# Side-chain recognition between a nanobody and E2 family protein E

The target was E2 family protein E from a Chloroflexota bacterium.

Target sequence: MTMERRLREVELLRQRYSRVEHGSDLDWLMFKDFPLPSGWDRGSTDILVLIPPGYPETPPDNFYVPNGLRLQSNTVPGNFAEGQEVLGASWAQFSYHAETWTPTHDLWNGDTLVTFMTAVERRLREAN

Starting nanobody, numbered sequentially along the chain: QVQLVESGGGLVQAGGSLTLSCVASGRTFSIKKMGWFRQAPGKEREFVAAISWDGMVKNYADSVKGRFTISRDDAKNTVYLQMNSLKPEETAVYYCAAARSNDAVFLPEDIDYWGQGTQVTVSS

Co-folded model of the target and the binder:
């Protein structure tokens, strides 16, 4: 898979999200100050997503937030574990796996990093 | 099937170091995560460290953070556990483990493949 597709997908992400950073090899994305819905202990968070070598055929798996994120009740979210060493720093992992993943050559009819982030938004909306 | 073979266990004095190795063979394409558990006499098997198959994500039990380092050699399908500043309490059989899931929680019941174990004995 060429770097061209990943760069085009970053352009699409930047139309939807205000602060998107990435590694020079496009093997990770950082969504800075990502807004959180009600039910969390804060109004925003950074989100780290790893892009696997086999993308787009292999979807991203899991997503990562800074340690310390809690539900508004001050309890630990579900499918969540802190202390994961990623990119030389400690992150909390939300264990999330795409149930279906059907990428296409075009960026409009199949799964992309945009559809993955839509699923991340849905997970966070549940605030559990 | 997947087979896991540990090596590198032995007897070491407190404060010493050991490196454990685990070679994975067989249908390894299904593995998403590998790691180490240990079992001391009379205790349940406990998590020590884990690494994702691509090497990007690592995590450690609180009791070993800063002293143990997990790493992976892609070319050899081998995972290493470098154990420094060993304590007598860390005497145990160390088991290599592999899972087809990349969930953050690495519980014994979620492990798909186990090694035979290698004894580590830390003398005071």
């Amino acid at each position: 898979m060429t770097m061209e597709r990943r760069l085009r997908e970053v352009e699409l992400l930047r139309q939807r999200y205000s602060r998107v950073e990435h590694g020079s090899d496009l093997d990770w994305l950082m969504f800075k100050d990502f807004p959180l819905p009600s039910g969390w202990d804060r109004g925003s968070t950074d989100i780290l997503v790893l892009i696997p070598p086999g993308y787009p055929e292999t979807p991203p798996d899991n997503f990562y937030v800074p340690n310390g994120l809690r539900l508004q009740s001050n309890t630990v979210p579900g499918n969540f574990a802190e202390g994961q060493e990623v990119l030389g720093a400690s992150w909390a992992q939300f264990s999330y796996h795409a149930e279906t993943w059907t990428p296409t050559h075009d960026l409009w009819n199949g799964d992309t990093l945009v559809t993955f982030m839509t699923a991340v938004e849905r997970r966070l909306r549940e605030a559990n | 099937q997947v087979q896991l073979v540990e090596s590198g266990g032995g007897l070491v004095q407190a404060g010493g170091s050991l490196t454990l190795s685990c070679v994975a063979s067989g249908r390894t394409f299904s593995i998403k995560k590998m790691g180490w558990f240990r079992q001391a006499p009379g205790k349940e098997r406990e998590f020590v460290a884990a690494i994702s198959w691509d090497g990007m994500v690592k995590n450690y039990a609180d009791s070993v953070k800063g002293r143990f380092t997990i790493s992976r050699d892609d070319a050899k399908n081998t995972v290493y556990l470098q154990m420094n500043s060993l304590k007598p309490e860390e005497t145990a059989v160390y088991y290599c483990a592999a899972a087809r899931s990349n969930d953050a929680v690495f519980l014994p019941e979620d492990i798909d493949y186990w090694g035979q174990g290698t004894q580590v004995t830390v003398s005071s």

Every structure and outcome described here came from computational prediction, and none was measured in a laboratory.

## 1. D103H

The D103H variant was predicted to be far less able to bind the target than the starting design, which remained the current lead. In the binder's CDR3, Asp103 had rested against target Ser95 and hydrogen-bonded to target His97. With histidine, no reliable complex emerged, suggesting that a neutral ring could not stand in for the compact carboxylate.

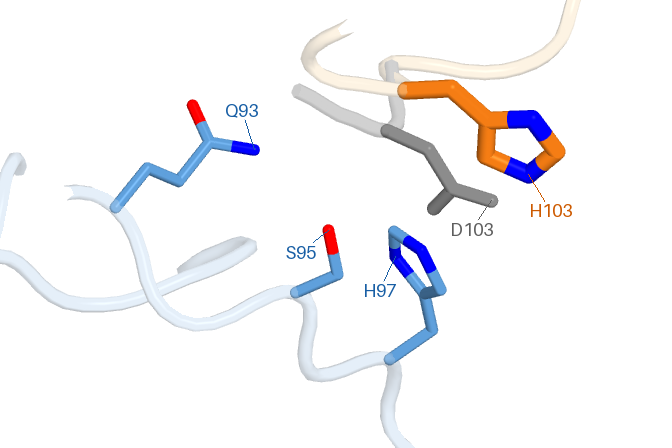
D103H near Gln93, Ser95 and His97, with the old side chain in gray, the new one in orange and the target's residues in blue. The close-ups each come from a single predicted structure, whose polar contacts are dashed; the discussion ignores those that don't recur across predictions.

## 2. A104S

The point to note about A104S was that it weakened the predicted interaction, and it was set aside. Like alanine, serine at this CDR3 position lay against target Ala81 and Gln93 and made a backbone hydrogen bond to Ser95. The unchanged contacts did not explain the loss, though burying a hydroxyl may have carried a cost.

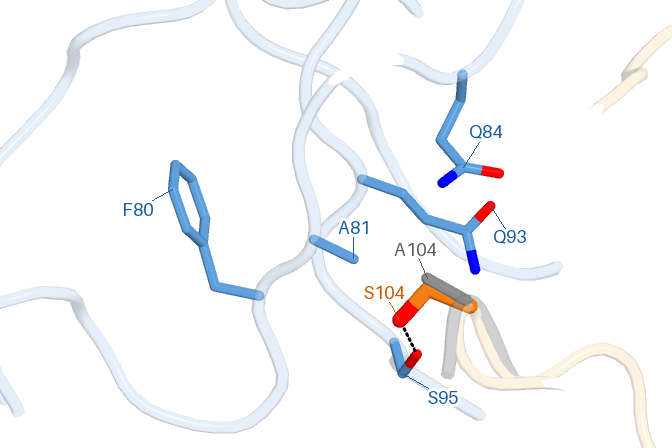
A104S with target residues Phe80, Ala81, Gln84, Gln93 and Ser95.

## 3. A104L

Modeled next was A104L, which appeared to impair binding severely. The contacts of the binder's Ala104 with target Ala81, Gln93 and Ser95 gave way to an uncertain pose. Taken with the serine result, this suggested a site suited to a side chain both small and nonpolar.

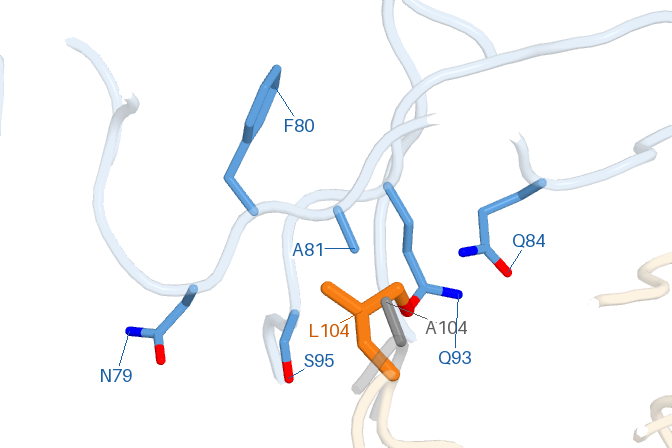
A104L with target residues Asn79, Phe80, Ala81, Gln84, Gln93 and Ser95.

## 4. K58P

Carrying K58P, the binder fell far short of the current lead in predicted binding. Lys58, in CDR2, had lain against a target strand at Glu85, joined to it by a hydrogen bond between the two backbones. The variant could not be placed with confidence. Proline lacks an amide hydrogen and constrains the chain, so it probably disrupted that pairing.

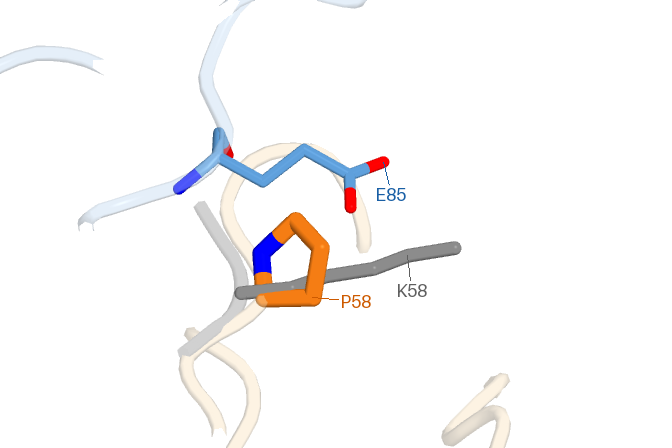
K58P laid onto the earlier design's pose, beside target Glu85.

## 5. S101K

The S101K variant was expected to bind the target better, and it became the current lead. Serine at this CDR3 position had only grazed target His97, and lysine did the same, so direct contacts did not account for the gain. A longer-range effect of the positive charge, or a change in the loop's preferred shape, was possible.

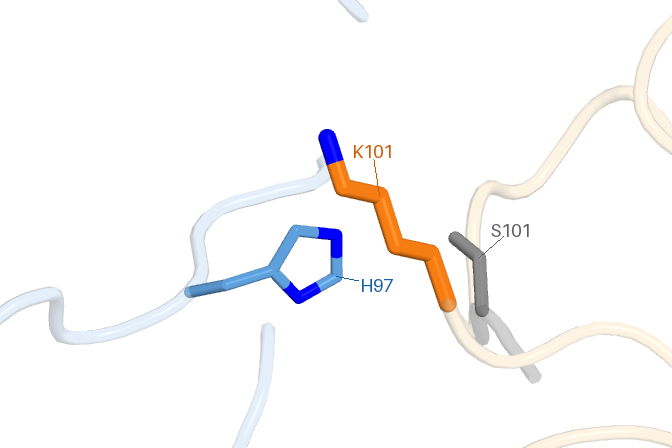
S101K beside target His97.

## 6. D54R

The main finding for D54R was a greatly weakened predicted interaction. Asp54, in the binder's CDR2, had made no consistent contact with the target, yet arginine left the complex without a dependable pose. No lost contact explained this. The aspartate may have supported the loop's shape, or the larger, oppositely charged residue may have been hard to accommodate.

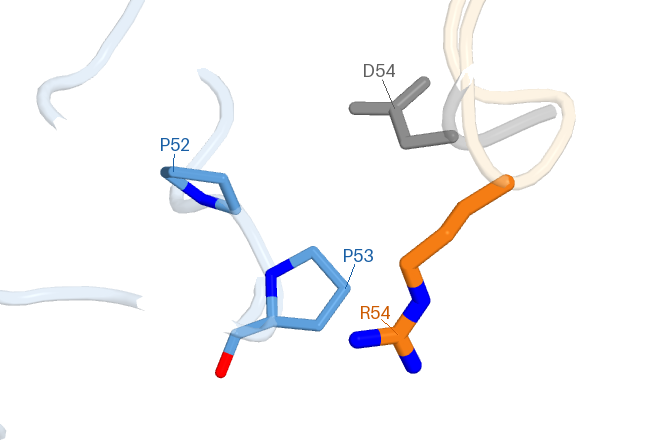
D54R laid onto the earlier design's pose, near target Pro52 and Pro53.

## 7. N59G

When N59G was modeled, binding appeared to suffer badly. Asn59, in CDR2, had sat against target Gln84, whereas glycine scarcely reached it. Removing the side chain gave up that surface and may also have loosened the backbone next to the binder's Lys58.

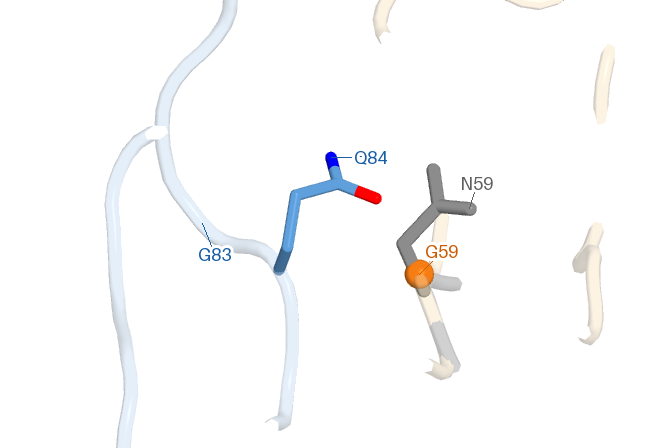
N59G with target Gly83 and Gln84.

## 8. D103F

With D103F, the binder was computed to bind far less well than the current lead. The contacts of its Asp103 with target Ser95 and His97 were replaced by no trustworthy arrangement. Phenylalanine's side chain cannot accept a conventional hydrogen bond, which probably made it a poor partner for His97.

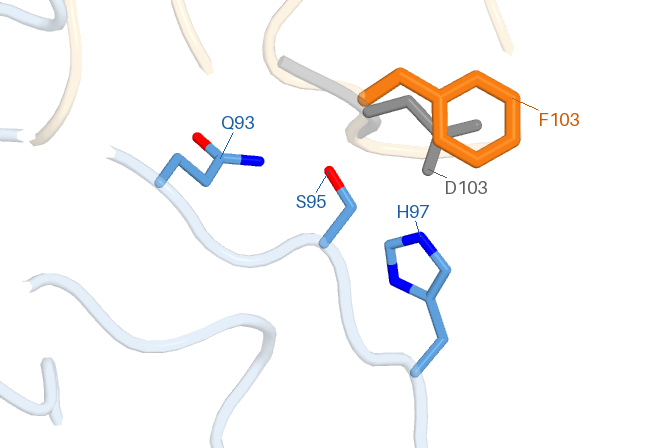
D103F laid onto the earlier design's pose, near target Gln93, Ser95 and His97.

## 9. D103S

The D103S variant was predicted to leave the binder much less able to engage the target. Again the pose was uncertain, so bulk alone could not explain the losses at this position. Serine is polar, but it likely lacked the reach or charge with which aspartate had engaged target His97.

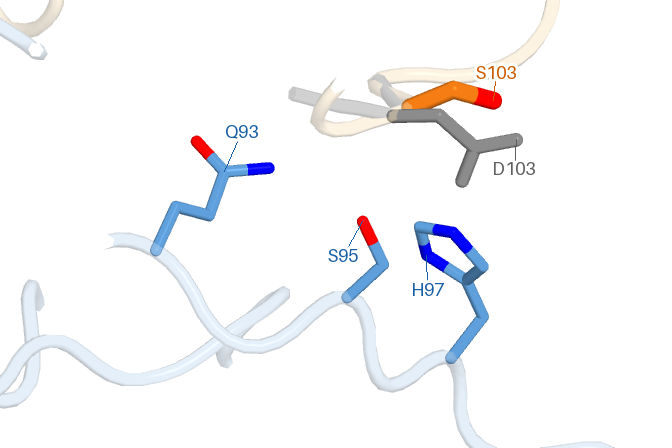
D103S with target Gln93, Ser95 and His97.

## 10. M56R

The notable feature of M56R was that it strengthened the predicted interaction, and it joined S101K in the current lead. Methionine at this CDR2 position had leaned on target Leu50. Arginine kept that contact and added hydrogen bonds to the backbone of target Asp27 and Ile51. Its aliphatic stem apparently did the work of methionine, while its guanidinium tip reached backbone carbonyls.

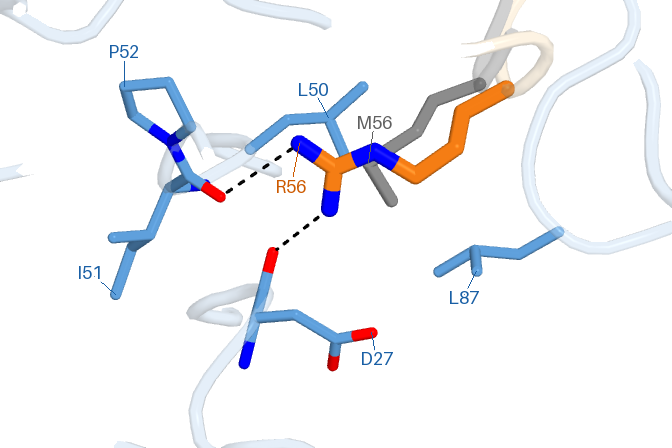
M56R with target Asp27, Leu50, Ile51, Pro52 and Leu87.

## 11. N102L

In the model of N102L, binding appeared impaired, and the mutation was not kept. Leucine preserved the backbone hydrogen bonds from this CDR3 position to target Asn62 and Gln93. However, the binder's Ala104 lost its contact with target Ala81 and its hydrogen bond to Ser95. Asparagine may therefore have helped hold the loop in register.

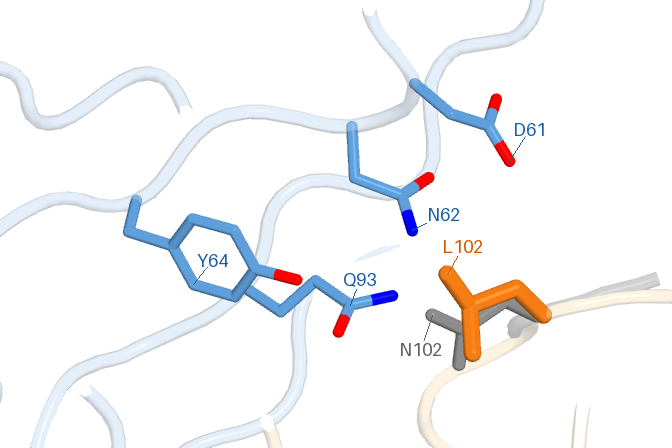
N102L with target Asp61, Asn62, Tyr64 and Gln93.

## 12. D103T

The binder bearing D103T trailed the current lead by a wide margin in predicted binding. Threonine merely brushed target Gln93 and Ser95, and aspartate's hydrogen bond to His97 was gone. As with serine, a short, neutral hydroxyl group seemed no substitute for the carboxylate.

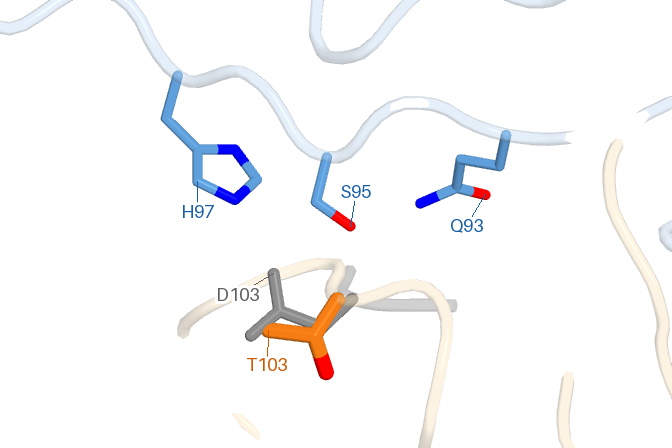
D103T with target Gln93, Ser95 and His97.

## 13. K101R

The K101R variant was expected to bind about as well as the current lead, which retained lysine. Both residues made only glancing contact with target His97. Their equivalence was consistent with a benefit from positive charge at the binder's position 101, but did not establish one.

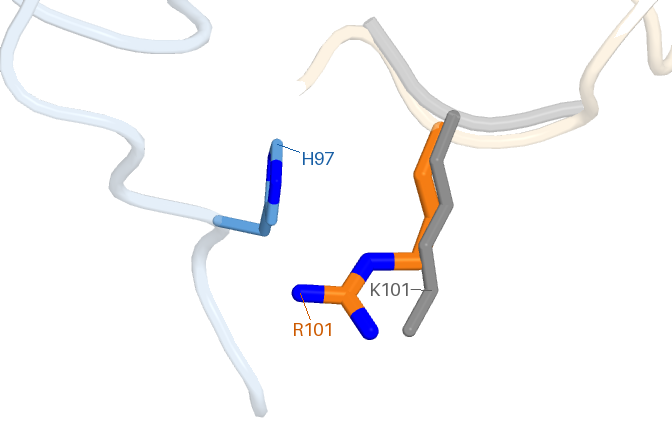
K101R beside target His97.

## 14. D103Y

What stood out about D103Y was a much weaker predicted interaction. Tyrosine skimmed target Gln93, Ser95 and His97 without reproducing aspartate's hydrogen bond. Its hydroxyl, at the far end of a rigid ring, was probably misplaced for that role.

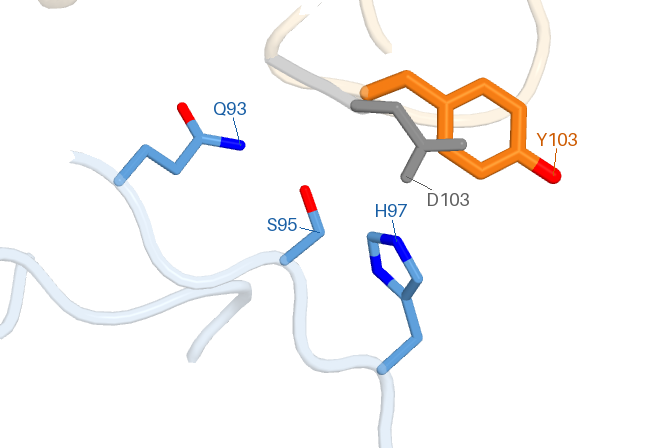
D103Y with target Gln93, Ser95 and His97.

## 15. D103R

The next model carried D103R, which appeared to reduce binding sharply. Arginine made only faint contact with target Gln93 and Ser95, and the bond to His97 was lost. A long, positive hydrogen-bond donor had replaced a short, negative acceptor, plausibly the opposite of what the site favored.

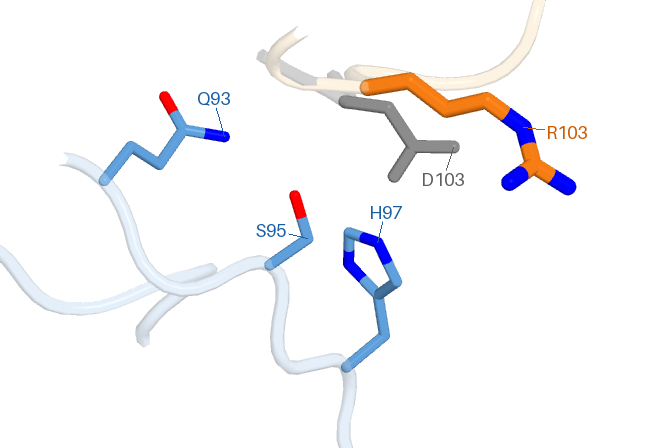
D103R with target Gln93, Ser95 and His97.

## 16. R56T

With R56T, the binder was predicted to perform far below the current lead. The hydrogen bonds from its Arg56 to the backbone of target Asp27 and Ile51 disappeared, and threonine only lightly touched Leu50, Glu85, Val86 and Leu87. It seemed too short either to reach those backbone groups or to cover Leu50 as methionine and arginine had.

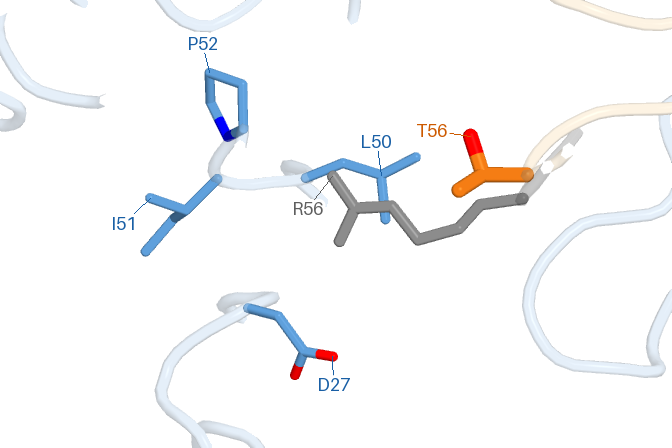
R56T with target Asp27, Leu50, Ile51 and Pro52.

## 17. A104L

The A104L variant, now built on the lead containing S101K and M56R, was predicted to be far less able to bind. Leucine kept alanine's contacts with target Ala81, Gln93 and Ser95 and extended to Asn79 and Phe80, but the binder's Asn102 lost its backbone hydrogen bond to Gln93. The extra bulk probably displaced the loop, so a broader contact did not mean a better fit.

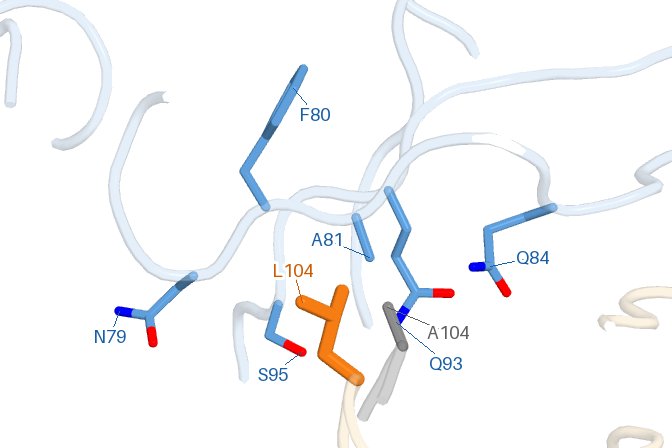
A104L with target Asn79, Phe80, Ala81, Gln84, Gln93 and Ser95.

## 18. D103W

The result for D103W was a greatly weakened predicted interaction, and the current lead stood. Tryptophan gave up aspartate's contacts with target Ser95 and His97 and barely met Gln93. The backbone hydrogen bond of the binder's Ala104 also moved from target Ser95 to Gln84, suggesting that the large ring had shifted CDR3.

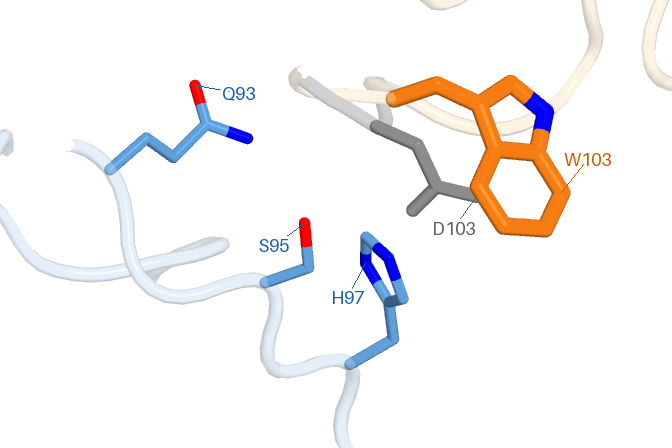
D103W with target Gln93, Ser95 and His97.

## The final design

The best design combined S101K and M56R. Its interface was modeled with confidence, and it was predicted to bind far better than the starting nanobody.

Final sequence: QVQLVESGGGLVQAGGSLTLSCVASGRTFSIKKMGWFRQAPGKEREFVAAISWDGRVKNYADSVKGRFTISRDDAKNTVYLQMNSLKPEETAVYYCAAARKNDAVFLPEDIDYWGQGTQVTVSS

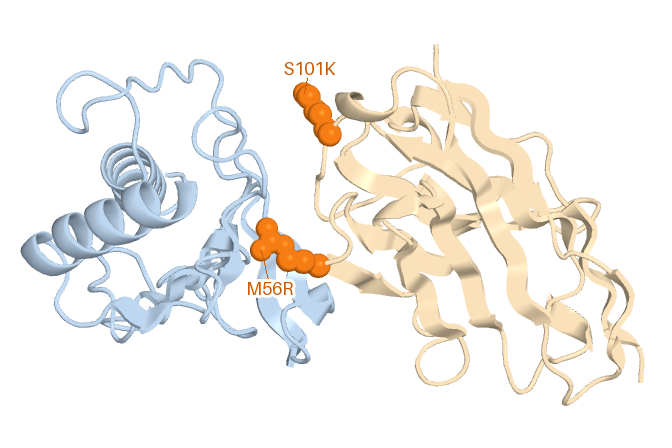
The whole final complex, with the target in pale blue, the binder in pale orange and the side chains that differ from the start as orange spheres.

## What this target wants from a binder

In CDR2, the predictions favored a long side chain at position 56, best of all arginine, which covered target Leu50 and bonded to the backbone of Asp27 and Ile51. Beside it, the binder's Val57, never varied, lay against target Tyr64 and Val86. Position 58 appeared to need a backbone free to pair with target Glu85, and position 59 a side chain, such as asparagine's, to meet Gln84.

In CDR3, the predictions favored Asn102, Asp103 and Ala104. The backbone of this segment bonded to target Asn62, Gln93 and Ser95, the carboxylate engaged His97, and the small methyl group fitted against Ala81 and Gln93. Every replacement tried for the aspartate, whether small, aromatic or basic, caused a large predicted loss. Lysine or arginine suited the binder's position 101, for reasons the contacts left open.

The predictions argued against arginine at binder position 54, threonine at 56, proline at 58, glycine at 59, leucine at 102, and added bulk or polarity at 104. Overall, they favored preserving the backbone hydrogen bonds of both loops and adding polar contacts where a side chain could reach them without giving up its existing fit.